# Mutating a minibinder against a bacterial PH domain

Our target was a Pleckstrin Homology (PH) domain-containing protein from Actinomycetes, possibly just one domain of it. The site spanned helices, strands and loops, and was rich in valine, proline and tryptophan.

Target sequence: MTDVATRFPFRFDPVFRPVLALVGVRPATAWVVVTDRDLMIRYGPWRLRTARANVIAVELSGPYRWWRVIGPHVSMVDRGASFGSSTAGGICLRFGAPVPALVPGGRVRHPAATVTVADPPALARLLAVPDLS

We began with a four-helix minibinder of 92 residues.

Starting sequence: NPHEGFTFNEKELKEFFKALLKAKTLKEIAKLLQKKLKREYKKFGAEKEFEKLKKRMEKNAKRFNKAFLKFKQSEEFAEFMKSVGAGLAAKQ

Every structure and outcome here came from a model's prediction, and none from an experiment. Residues belong to the binder unless I call them the target's.

## Glu4Phe and Leu13Lys

Computed binding went up with Glu4Phe and Leu13Lys, and this variant became the running best. In the N-terminal loop, Glu4 had only grazed target Val74. Phe4 formed a backbone hydrogen bond with it and nestled against target Leu102, Val103 and Pro104, while Phe6 gained backbone bonds to target Pro72 and His73. In helix 1, Lys13 kept target Trp67 but lost target Trp66. An aromatic ring probably suited the nonpolar patch better than a carboxylate, though neither mutation was tried alone.

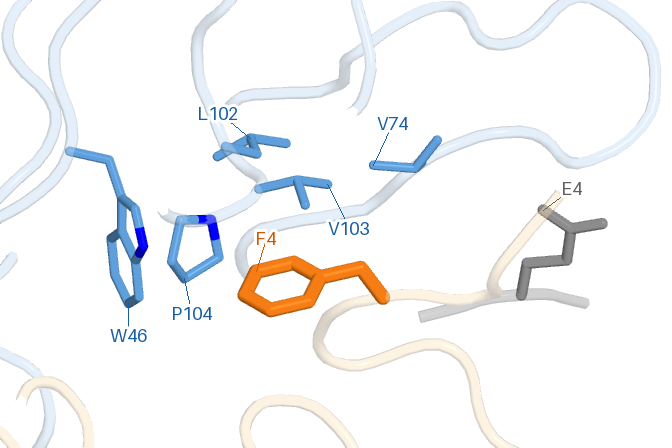
Glu4Phe near target Val74 and Leu102 to Pro104, with the old side chain gray, the new one orange and target residues blue. These views use one predicted model apiece and draw its polar contacts as dashes; some don't hold up in repeat predictions, and the text doesn't count them.

## Leu37Phe and Tyr41Pro

Leu37Phe with Tyr41Pro was predicted to be severely damaging. Tyr41 had rested on target Pro104, while Leu37 had no lasting contact. The variant could not be placed reliably, perhaps because proline disrupted helix 2.

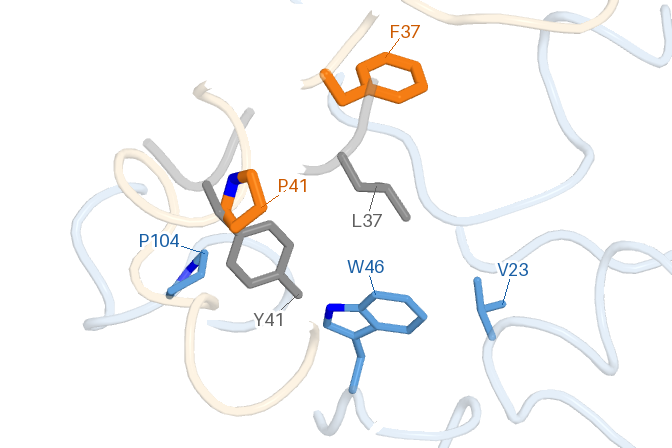
Tyr41Pro and Leu37Phe overlaid on the earlier pose, with target Val23, Trp46 and Pro104.

## Asn1Ser and Ala30Tyr

Asn1Ser and Ala30Tyr left predicted affinity about level and were not kept. The N-terminus lost faint contacts with target Met76 and Arg79. In helix 2, tyrosine met target Leu22 just as alanine had, so its bulk found no new partner.

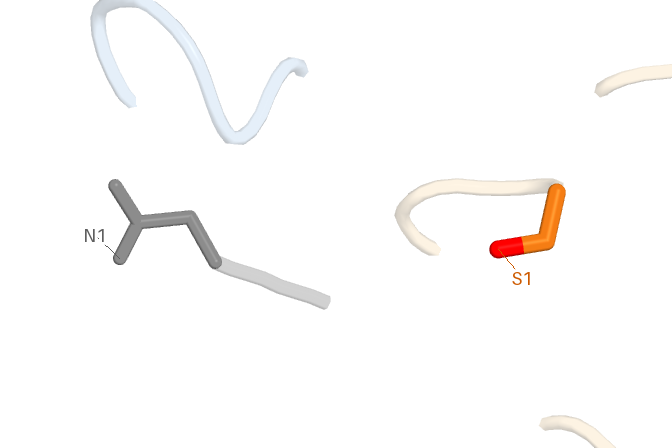
Asn1Ser, with no target residue near enough to draw.

## Asn1Trp, Phe44Tyr and Phe64Tyr

Asn1Trp, Phe44Tyr and Phe64Tyr ranked alongside the running best, which stayed. Trp1 lay against target Val74 and Arg79, and Tyr44 kept phenylalanine's partners. In helix 3, Tyr64 added a hydrogen bond to target Arg26, while Phe6 lost its bond to target His73. The extra contacts brought no net gain.

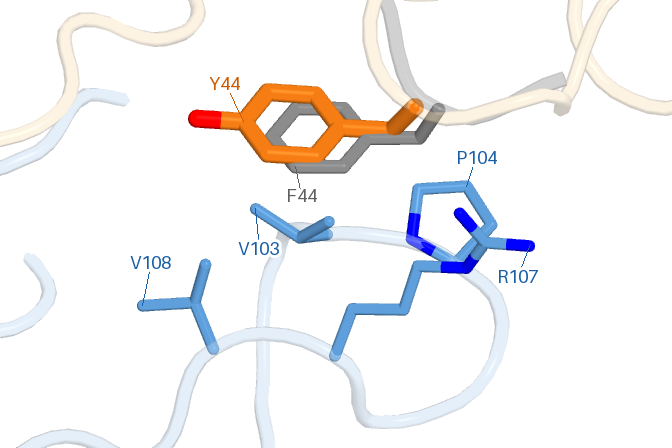
Phe44Tyr beside target Val103, Arg107 and Val108.

## Phe4Asp, Leu26Phe and Lys91Gln

With Phe4Asp, Leu26Phe and Lys91Gln, computed binding went down. Asp4 left the nonpolar patch for target Val77, and the loop's backbone bonds to target Val74 and Pro72 vanished. Phe26 added contact with target Pro18, and position 91 stayed off the interface. The likeliest cause was the return of an acid to position 4.

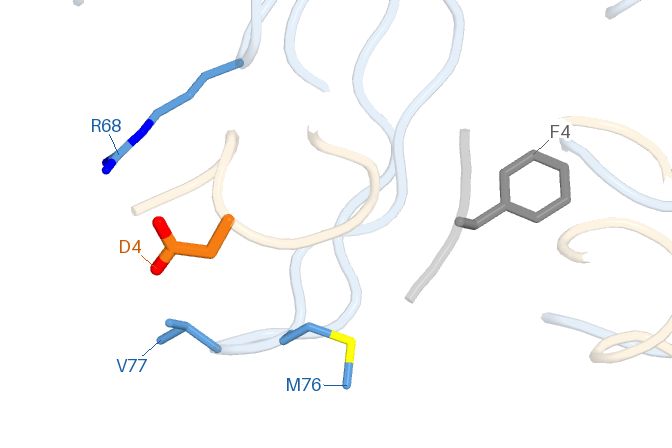
Phe4Asp with target Arg68, Met76 and Val77.

## Gly5Ser, Phe6Leu and Arg56Gln

Gly5Ser, Phe6Leu and Arg56Gln were predicted to be tolerated, but were not carried forward. Leu6 retained contact with target Pro72 while losing phenylalanine's other contacts and backbone bonds, which suggested these were dispensable. Positions 5 and 56 had been marginal already.

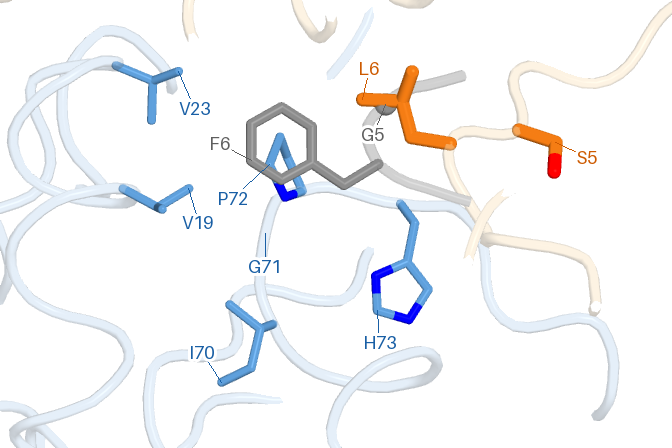
Phe6Leu and Gly5Ser near target Val23, Pro72 and His73.

## Leu26Tyr and Phe80Lys

Predicted affinity was lower with Leu26Tyr and Phe80Lys. Tyr26 gained a hydrogen bond to the backbone of target Pro18. In helix 4, however, Phe80 had covered target Val15, Phe16 and Trp66, and lysine reached only the valine. Trading aromatic packing for a charge plausibly outweighed the new bond.

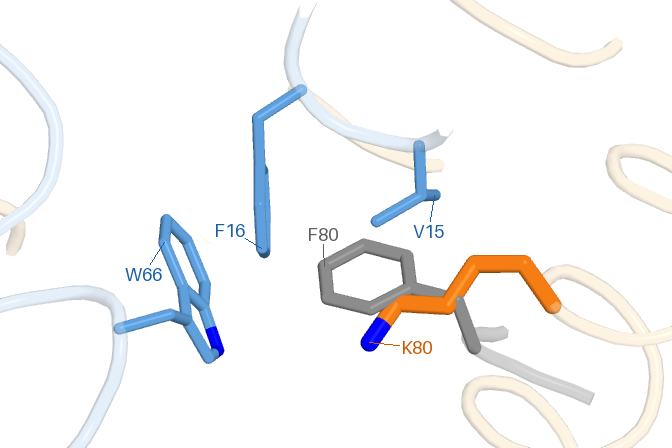
Phe80Lys facing target Val15, Phe16 and Trp66.

## Phe17Ala and Arg56Glu

Phe17Ala with Arg56Glu ranked higher, giving a new running best. Position 17 had no steady partner before or after, and position 56 only skimmed the target. Elsewhere, Lys13 reached target Trp66 and Phe6 reached target Val19, but other contacts lapsed. The contacts did not clearly explain this gain.

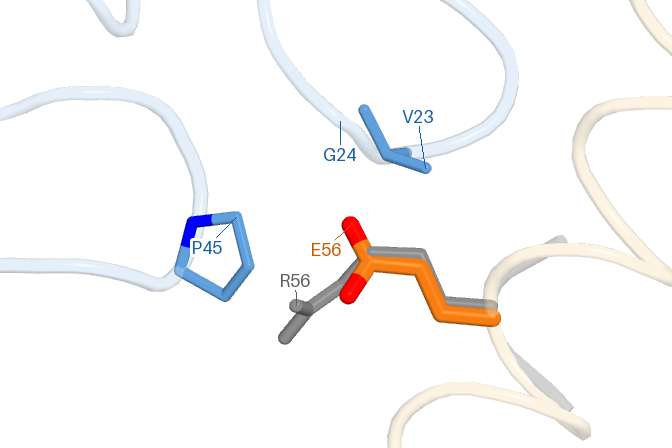
Arg56Glu near target Val23, Gly24 and Pro45.

## Tyr41Met, Glu49Leu and Glu56Met

Computed binding went down sharply with Tyr41Met, Glu49Leu and Glu56Met. Tyr41 had hydrogen-bonded to target Trp46 and, like Glu49, leaned on target Pro104. Those contacts disappeared and the binder shifted. It may have lost a brace against that proline, though no single mutation could be blamed.

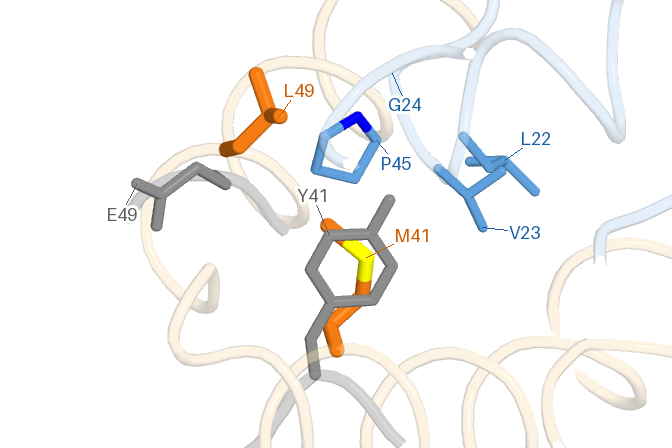
Tyr41Met and Glu49Leu with target Leu22, Val23 and Pro45.

## Pro2Trp, Phe6Ile and Glu49Phe

The variant carrying Pro2Trp, Phe6Ile and Glu49Phe ranked far lower. Both new rings met target Trp46 in a shifted pose. Ile6 came away from the target, and Lys13 lost target Trp66 and Trp67. The added aromatics may have drawn the binder into a poorer arrangement.

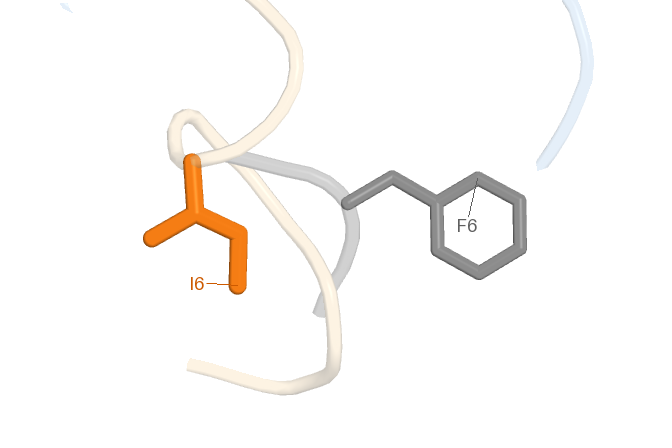
Phe6Ile, with no target residue within drawing distance.

## Tyr41Phe and Leu53Pro

Predicted affinity was much lower with Tyr41Phe and Leu53Pro. Phe41 still touched target Pro104 but had no hydroxyl to bond with target Trp46, and Pro53 lost leucine's contact with that same tryptophan. Lacking a backbone amide hydrogen, proline may also have distorted helix 3.

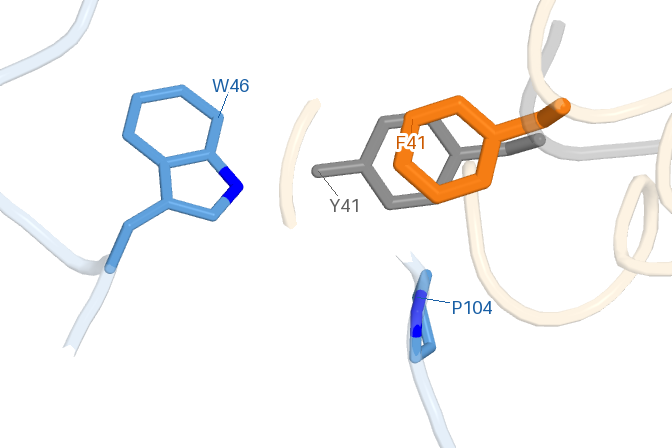
Tyr41Phe beside target Trp46 and Pro104.

## Phe6Leu, Lys13Ala and Phe71Met

Phe6Leu, Lys13Ala and Phe71Met were together predicted to be advantageous, and entered the running best. This time Leu6 kept the backbone bond to target Pro72. Met71, in helix 3, held target Val15 and exchanged target Pro14 for target Pro18. Ala13 retained target Trp66 and Trp67, and Glu10 and Ala17 now touched that pair too. A smaller side chain may have let helix 1 settle closer, though its share was not isolated.

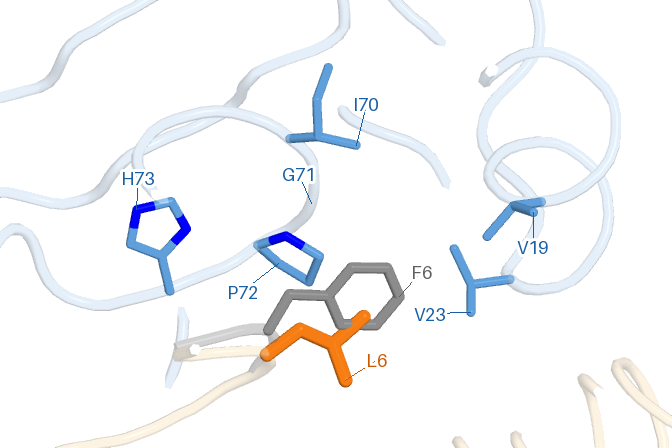
Phe6Leu with target Val19, Val23 and Pro72.

## Phe44Tyr and Phe64Gln

Computed binding hardly moved with Phe44Tyr and Phe64Gln, so the running best stood. Tyr44 kept target Val103 and Val108, while Gln64 kept target Ala21 but lost target Arg26. A ring at position 64 seemed optional.

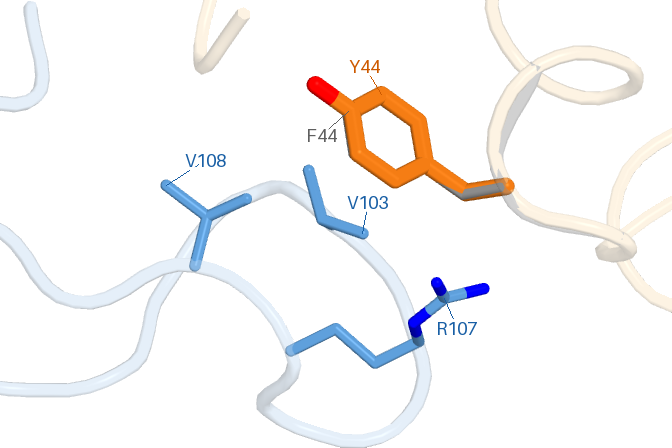
Phe44Tyr near target Val103, Arg107 and Val108.

## Asn1Gln and Ala67Ile

Asn1Gln with Ala67Ile ranked about the same and was set aside. Gln1 loosened the contact with target Arg79, and Ile67, like alanine, merely brushed target Pro18. Both positions appeared peripheral.

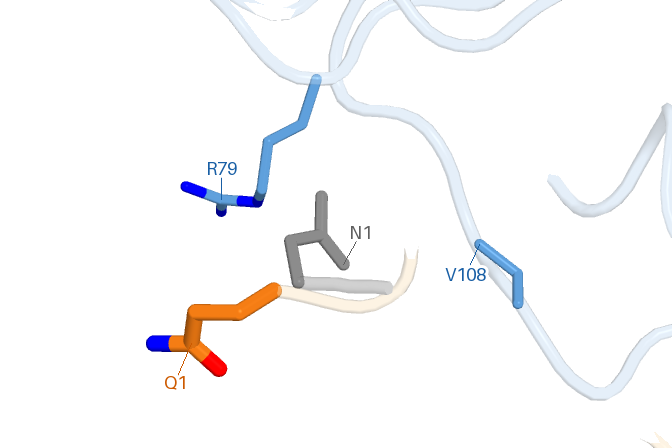
Asn1Gln with target Arg79 and Val108.

## Phe8Trp and Leu33Val

Phe8Trp and Leu33Val were predicted to be tolerated, without displacing the running best. Either ring at loop position 8 only grazed target Trp67. Position 33 stayed at the fringe of target Leu22, and Ile29 lost that leucine at no evident cost.

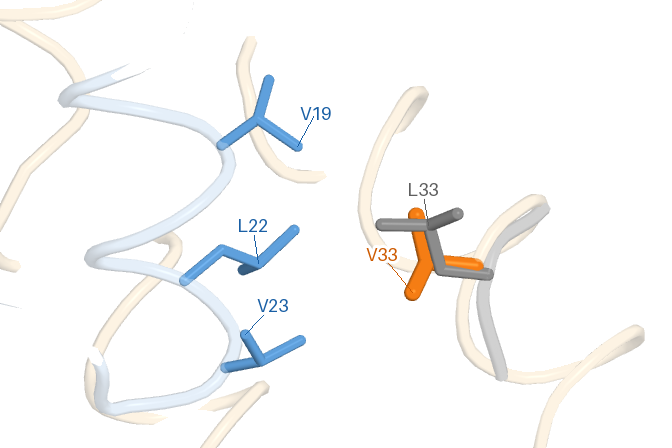
Leu33Val near target Val19, Leu22 and Val23.

## Phe8Met, Ala30Phe and Tyr41Phe

Predicted affinity was essentially unchanged by Phe8Met, Ala30Phe and Tyr41Phe, and they were not kept. Met8 remained marginal, and Phe30 stayed on target Leu22. Phe41 again held target Pro104 without the bond to target Trp46. That bond therefore looked dispensable, pointing to Leu53Pro as the likely cause of the earlier drop.

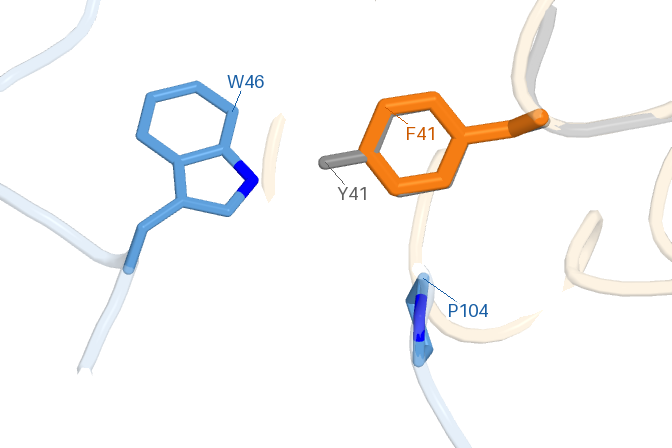
Tyr41Phe with target Trp46 and Pro104.

## What the predictions favored

The best design carried Glu4Phe, Phe6Leu, Leu13Ala, Phe17Ala, Arg56Glu and Phe71Met. It ranked far higher than the start, with a confidently predicted interface.

Final sequence: NPHFGLTFNEKEAKEFAKALLKAKTLKEIAKLLQKKLKREYKKFGAEKEFEKLKKEMEKNAKRFNKAFLKMKQSEEFAEFMKSVGAGLAAKQ

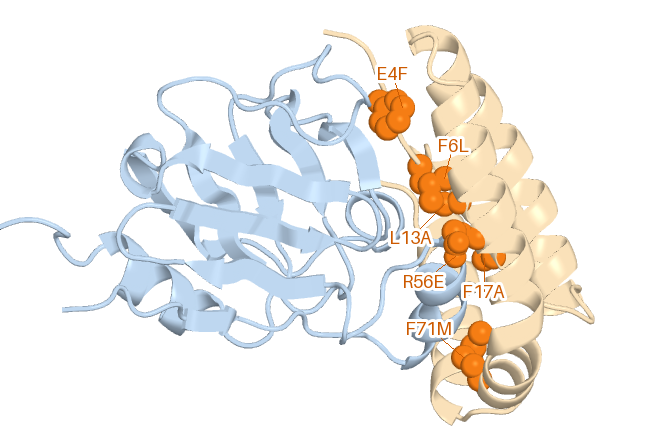
The final complex, with the target pale blue, the binder pale orange and side chains that differ from the start as orange spheres.

So what did this target want? With mutations always grouped, the answer is an inference. The predictions favored broad nonpolar coverage: Phe4 on target Leu102 to Pro104, with its backbone paired to target Val74; an aromatic ring at 41 on target Pro104; Leu53 on target Trp46; and Phe80 against target Val15, Phe16 and Trp66. Alanines at 13 and 17 suited the target's adjacent tryptophans. Met57 and Asn60, never varied, held target Leu22 through packing and hydrogen bonding.

Leucine or phenylalanine served at 6, methionine fitted at 71, and positions 1, 8, 30 and 64 accepted varied side chains. The predictions disfavored variants with an acid at 4, lysine at 80 or proline within helices 2 and 3. Aromatics at 26 and large hydrophobic residues at 49 appeared only in lower-ranked variants, so they also warranted caution.